The target is a bacterial DUF2023 domain-containing protein.

Target sequence: MEVFVHHIYEYEKGIRNLVLHTTSDENMHLIIGKLNNRGIAYKIYEIGRGRINVFFGSPECVEVIERIGKRNLVDYTPEEDFMLGIMLGYDRRRQCERYLNLKNSFSKTA

Starting minibinder: SDEEFEKYLESLDKEELVEVKIKLLKEIIEILRKIADNEGDKEALIKKLDEKLDRFDIFMQFLARRRKKNQ

All structures and outcomes here are computed predictions, unconfirmed by experiment.

Design 1 makes the change K14→S in the binder's second helix, where the lysine rests against target P59. Once it is introduced, the predicted interaction strengthens. S14 hydrogen-bonds to target E60, which suggests that a short hydroxyl side chain suits this spot better than a long, flexible one. This design becomes the current lead.

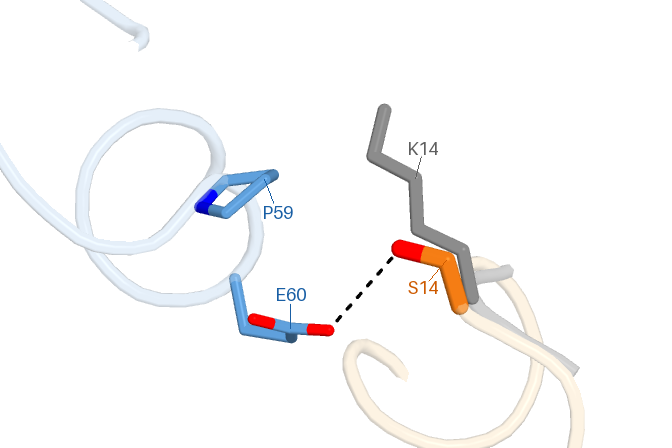
K14→S beside target P59 and E60, with the old side chain gray, the new one orange and target residues blue. These views use one predicted model apiece and draw its polar contacts as dashes; the description keeps to bonds found in a majority of the models.

Design 2 tries L32→M in the second helix, at a leucine nestled among target F82, C96 and Y99. Predicted binding is weaker than the current lead's. The methionine cannot be placed reliably, so contacts do not explain the loss, though its greater flexibility may be a cost. L32 stays.

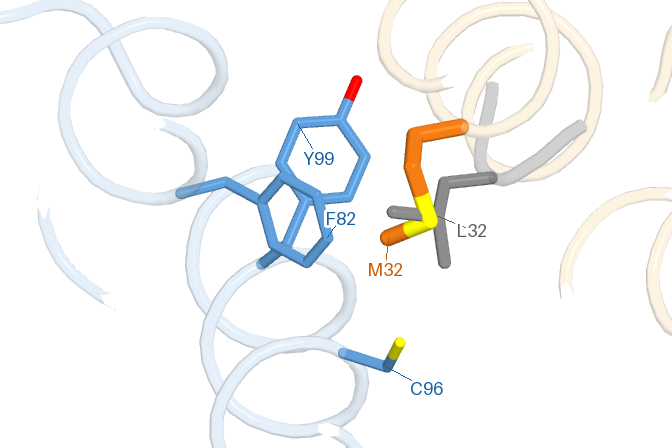
L32→M with target F82, C96 and Y99.

Design 3 carries I35→Y, one turn further along, where the isoleucine meets target L100. With tyrosine installed, the design is expected to be an inferior binder. Its modelled arrangement is uncertain, so crowding by the larger ring is only a guess. I35 is kept.

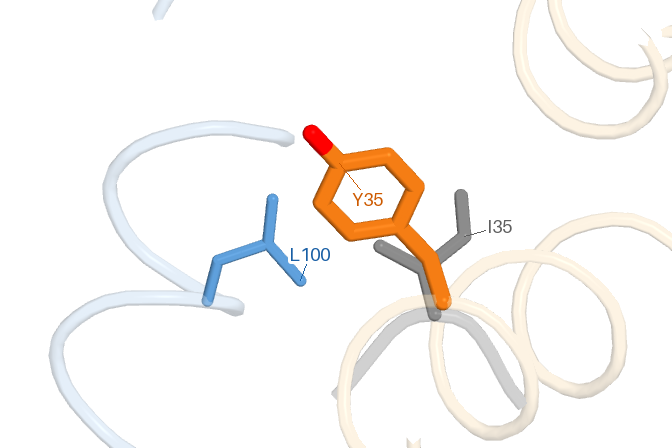
I35→Y beside target L100.

Design 4 makes I28→F at a second-helix residue lying against target F82. The modelled interaction weakens. No dependable geometry emerges to show why, but an aromatic neighbour alone seems a poor reason to add a ring. The change is dropped.

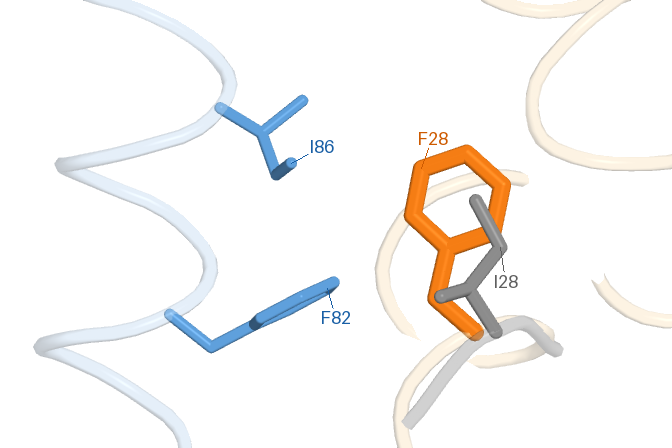
I28→F near target F82 and I86.

Design 5 introduces L53→F in the third helix, where the leucine touches target R92 and shares a backbone hydrogen bond with it. Predicted binding improves. F53 keeps the R92 contact and also reaches target I86 and C96, probably covering nonpolar surface that leucine leaves open. Elsewhere, packing shifts, with binder L25 gaining target I86, and binder D54 loses its salt bridge to target R92. F53 joins the current lead.

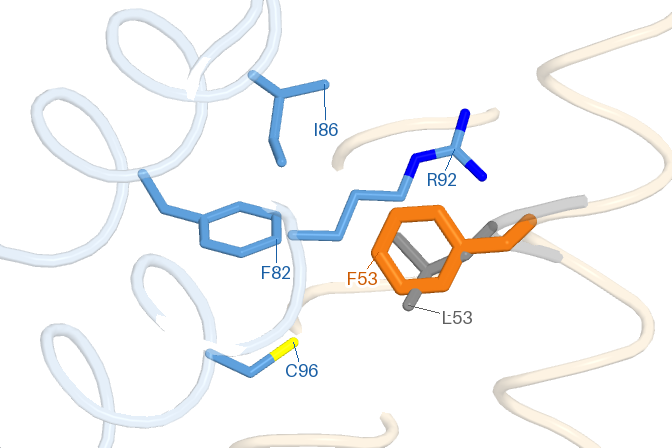
L53→F among target F82, I86, R92 and C96.

Design 6 tries E19→Y in the second helix, where the glutamate forms a salt bridge with target R67. The result is predicted to be a far poorer binder. Y19 finds no lasting partner on the target, so the likely cause is a charge pair lost with nothing in return. E19 stays.

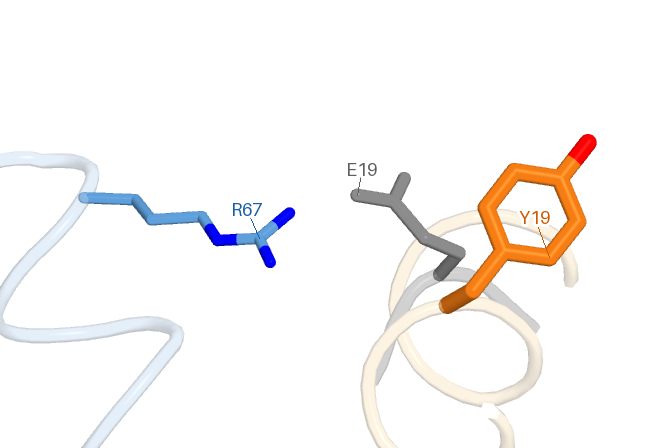
E19→Y near target R67.

Design 7 makes L32→V, again at the leucine that contacts target F82, C96 and Y99. Once valine is in place, the predicted interaction weakens sharply. V32 still meets target F82 and Y99 but not C96, and binder I29 trades target Y99 for M83. Since methionine also fares worse, the site appears to favor leucine's particular reach and branching. L32 is retained.

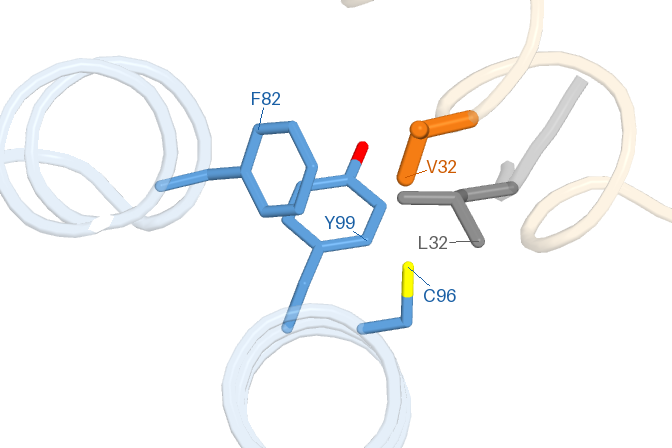
L32→V with target F82, C96 and Y99.

Design 8 carries L63→Q in the third helix, where the leucine leans on target E60. Computed binding falls below the current lead's. Q63 keeps that contact and adds a hydrogen bond to the same glutamate, so the contacts do not account for the decline. Perhaps the bond fails to repay the cost of stripping water from the polar groups. L63 stays.

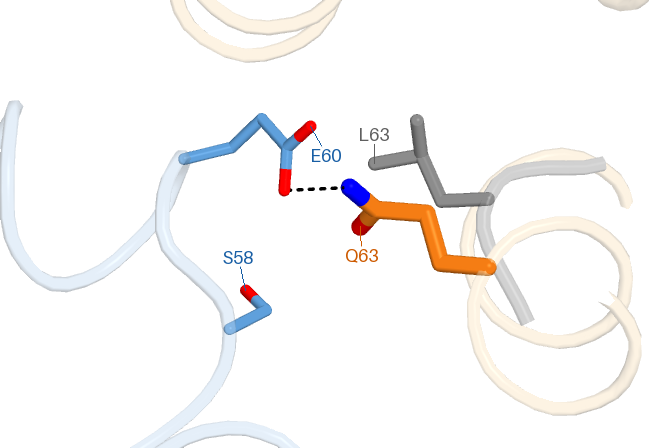
L63→Q near target S58 and E60.

Design 9 introduces A64→K at a third-helix alanine that has no consistent target contact in the current lead. With lysine installed, the design is predicted to be a superior binder. K64 lies against G14 in a target loop and hydrogen-bonds to its backbone, apparently spanning a gap too wide for alanine. The change is carried forward.

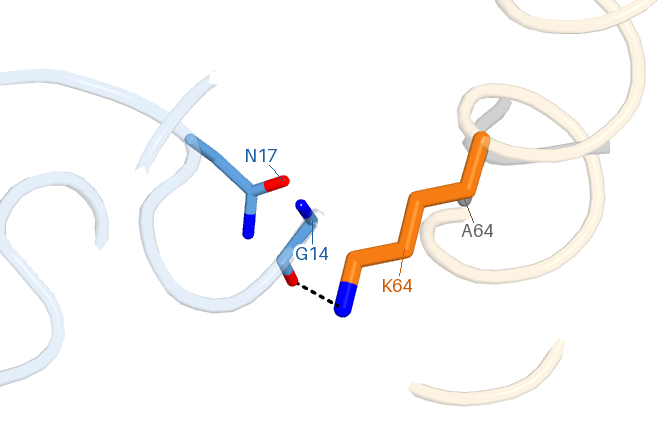
A64→K near target G14 and N17.

Design 10 makes F56→Y in the third helix, where the ring sits against target I86. The modelled interaction strengthens. Y56 holds the same contact, while binder K21 gains target C61 and binder I35 gains target L100. The hydroxyl has no evident partner, so the benefit may come from a small shift in how the binder sits. Y56 enters the current lead.

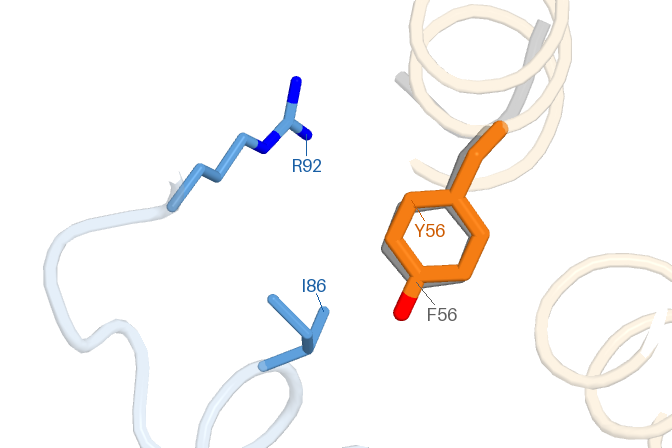
F56→Y beside target I86 and R92.

Design 11 tries F53→L, restoring the original residue where the ring now touches target I86, R92 and C96. Predicted binding is much weaker than the current lead's. L53 retains only R92, with the backbone hydrogen bond back, and binder L25 loses target I86. This supports the idea that the ring's wider coverage matters. F53 stays.

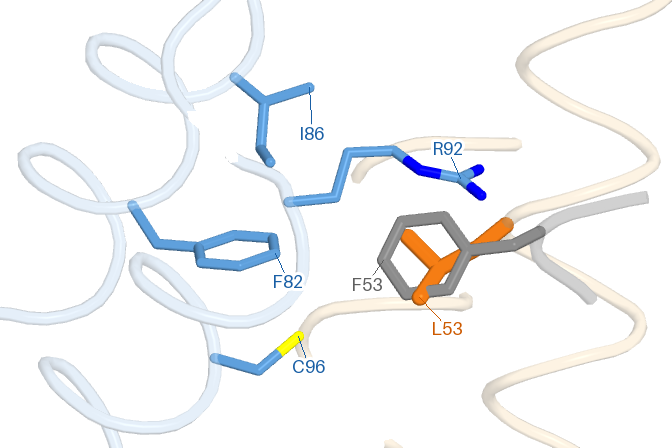
F53→L among target F82, I86, R92 and C96.

Design 12 carries V18→S in the second helix, where the valine fits against target E60 and E63. With serine there, the design is expected to bind less well. S18 touches only E63 and forms no hydrogen bond to the target, so the smaller side chain probably just gives up packing. V18 is kept.

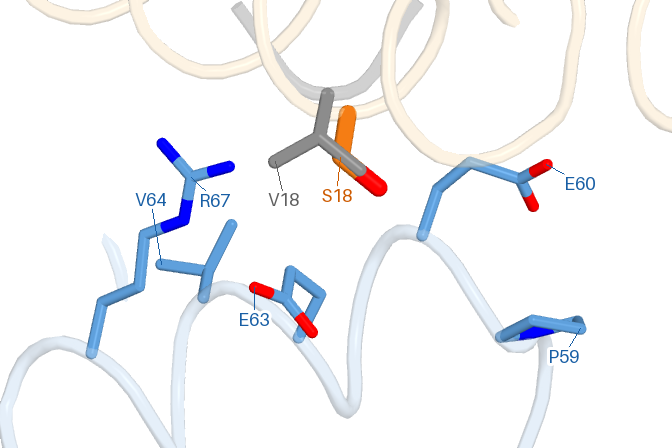
V18→S with target P59, E60, E63, V64 and R67.

Design 13 makes Y56→Q at the tyrosine resting on target I86. Once glutamine is introduced, the predicted interaction weakens. Q56 only grazes target I86 and R92, suggesting that a flexible polar chain cannot replace a broad ring face. Y56 stays.

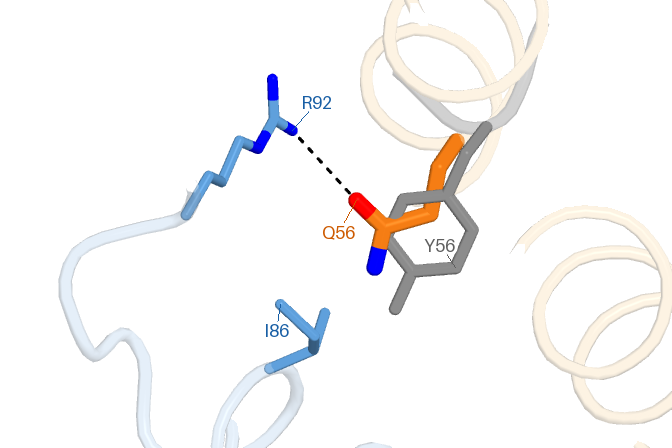
Y56→Q beside target I86 and R92.

Design 14 introduces F53→Y, adding a hydroxyl to the ring that contacts target I86, R92 and C96. Computed binding drops far below the current lead's. Y53 keeps R92 and C96 but loses I86. The hydroxyl may be hard to accommodate in this partly nonpolar site, displacing the ring. F53 is retained.

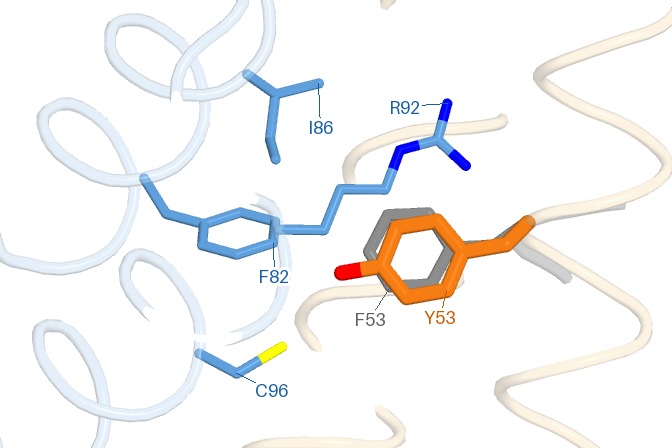
F53→Y among target F82, I86, R92 and C96.

Design 15 tries Y56→V, again where the ring meets target I86. With valine installed, the design is predicted to be a markedly inferior binder. V56 merely brushes target I86 and R92, and gains elsewhere, including a hydrogen bond from binder R67 to target N17, do not compensate. Nonpolar character without a ring's reach appears insufficient. The change is dropped.

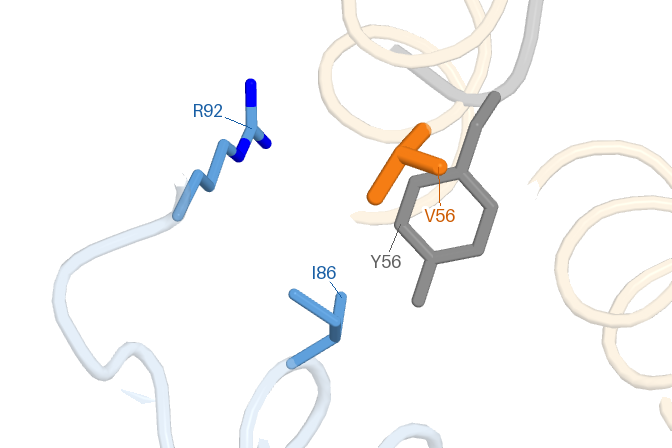
Y56→V beside target I86 and R92.

Design 16 makes V18→Y at the valine touching target E60 and E63. The modelled interaction weakens greatly. Y18 contacts target E63, V64 and R67, but that arginine loses both its salt bridge to binder E19 and its packing with binder I22. The bulky ring seems to disrupt its neighbours' contacts. V18 stays.

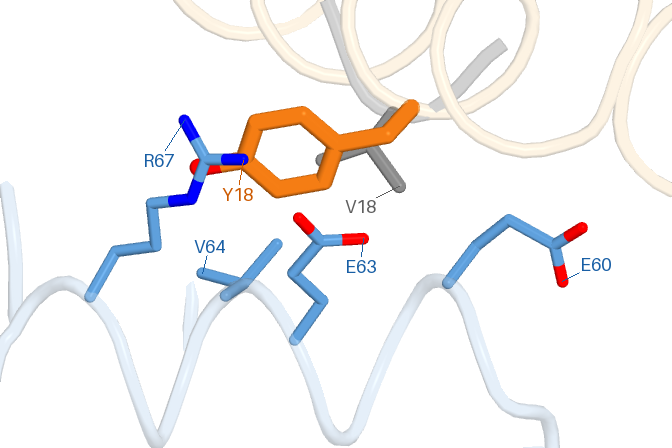
V18→Y with target E60, E63, V64 and R67.

Design 17 carries K21→L in the second helix, where the lysine lies along target E60, C61 and M87. Predicted binding improves on the current lead. L21 contacts target E60, C61 and V64, while binder L25 picks up target M87 and binder M60 picks up target C61. The lysine has no salt bridge to give up, so leucine plausibly supplies the packing without burying a charge. L21 is carried forward.

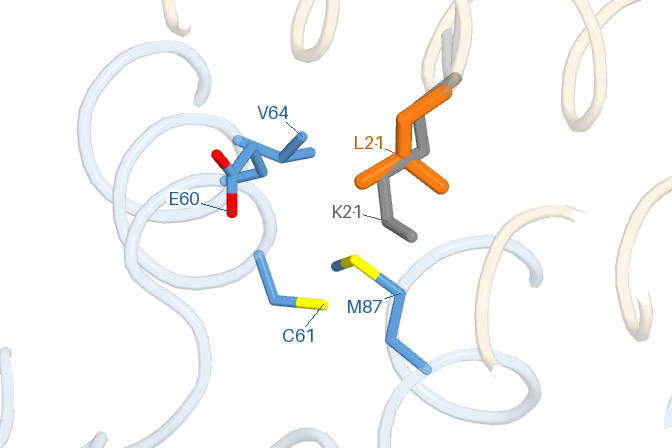
K21→L among target E60, C61, V64 and M87.

Design 18 makes F59→L at a third-helix residue with no persistent target contact. With leucine installed, the design is expected to be a roughly equivalent binder. L59 does not engage the target either, which probably explains the indifference. F59 stays.

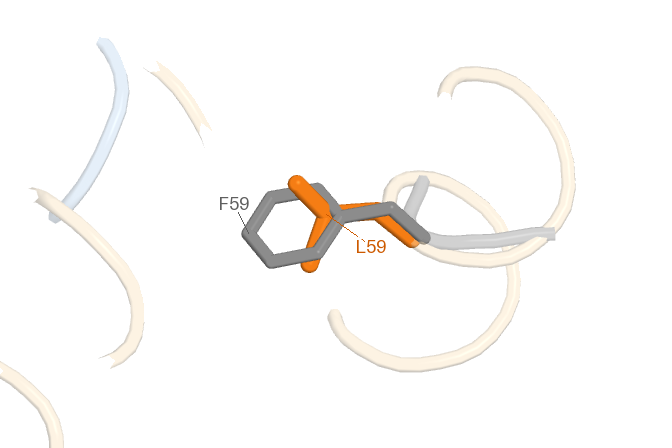
F59→L, with no target residue near enough to draw.

The best overall is design 17, which combines K14→S + K21→L + L53→F + F56→Y + A64→K. It is predicted to bind far better than the starting design, and its interface is modelled with confidence.

Final sequence: SDEEFEKYLESLDSEELVEVLIKLLKEIIEILRKIADNEGDKEALIKKLDEKFDRYDIFMQFLKRRRKKNQ

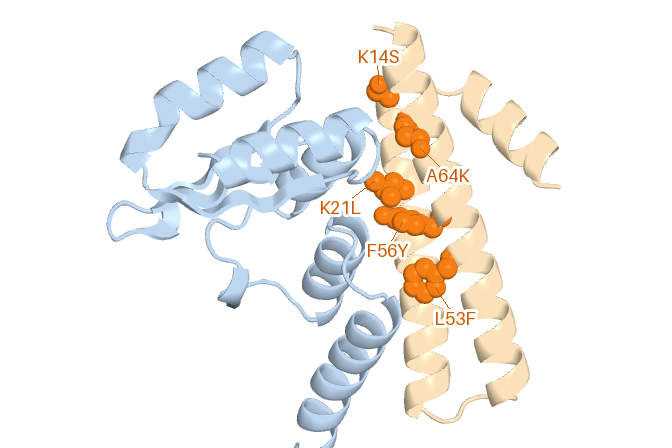
The final complex, with the target pale blue, the binder pale orange and side chains that differ from the start as orange spheres.

The predictions favor a binder whose second helix presents a row of aliphatic side chains. Binder V18, L21 and I22 cover the target helix from E60 to R67, while binder L25, I28, I29 and L32 cover the patch around target F82, M83, I86 and Y99. Size and shape appear to matter, with valine preferred at binder position 18 and leucine at 32. On the third helix, they favor aromatic rings against target I86: phenylalanine at 53 and tyrosine at 56.

Around this core, the favored design pairs binder E19 with target R67 and binder D57 with target R92. Serine is preferred at binder position 14, leucine at 63, and a lysine reaching target G14 at 64. The predictions argue against the aromatic replacements tried at binder positions 18, 19, 28 and 35, against a hydroxyl on the ring at 53, and against removing the ring at either 53 or 56.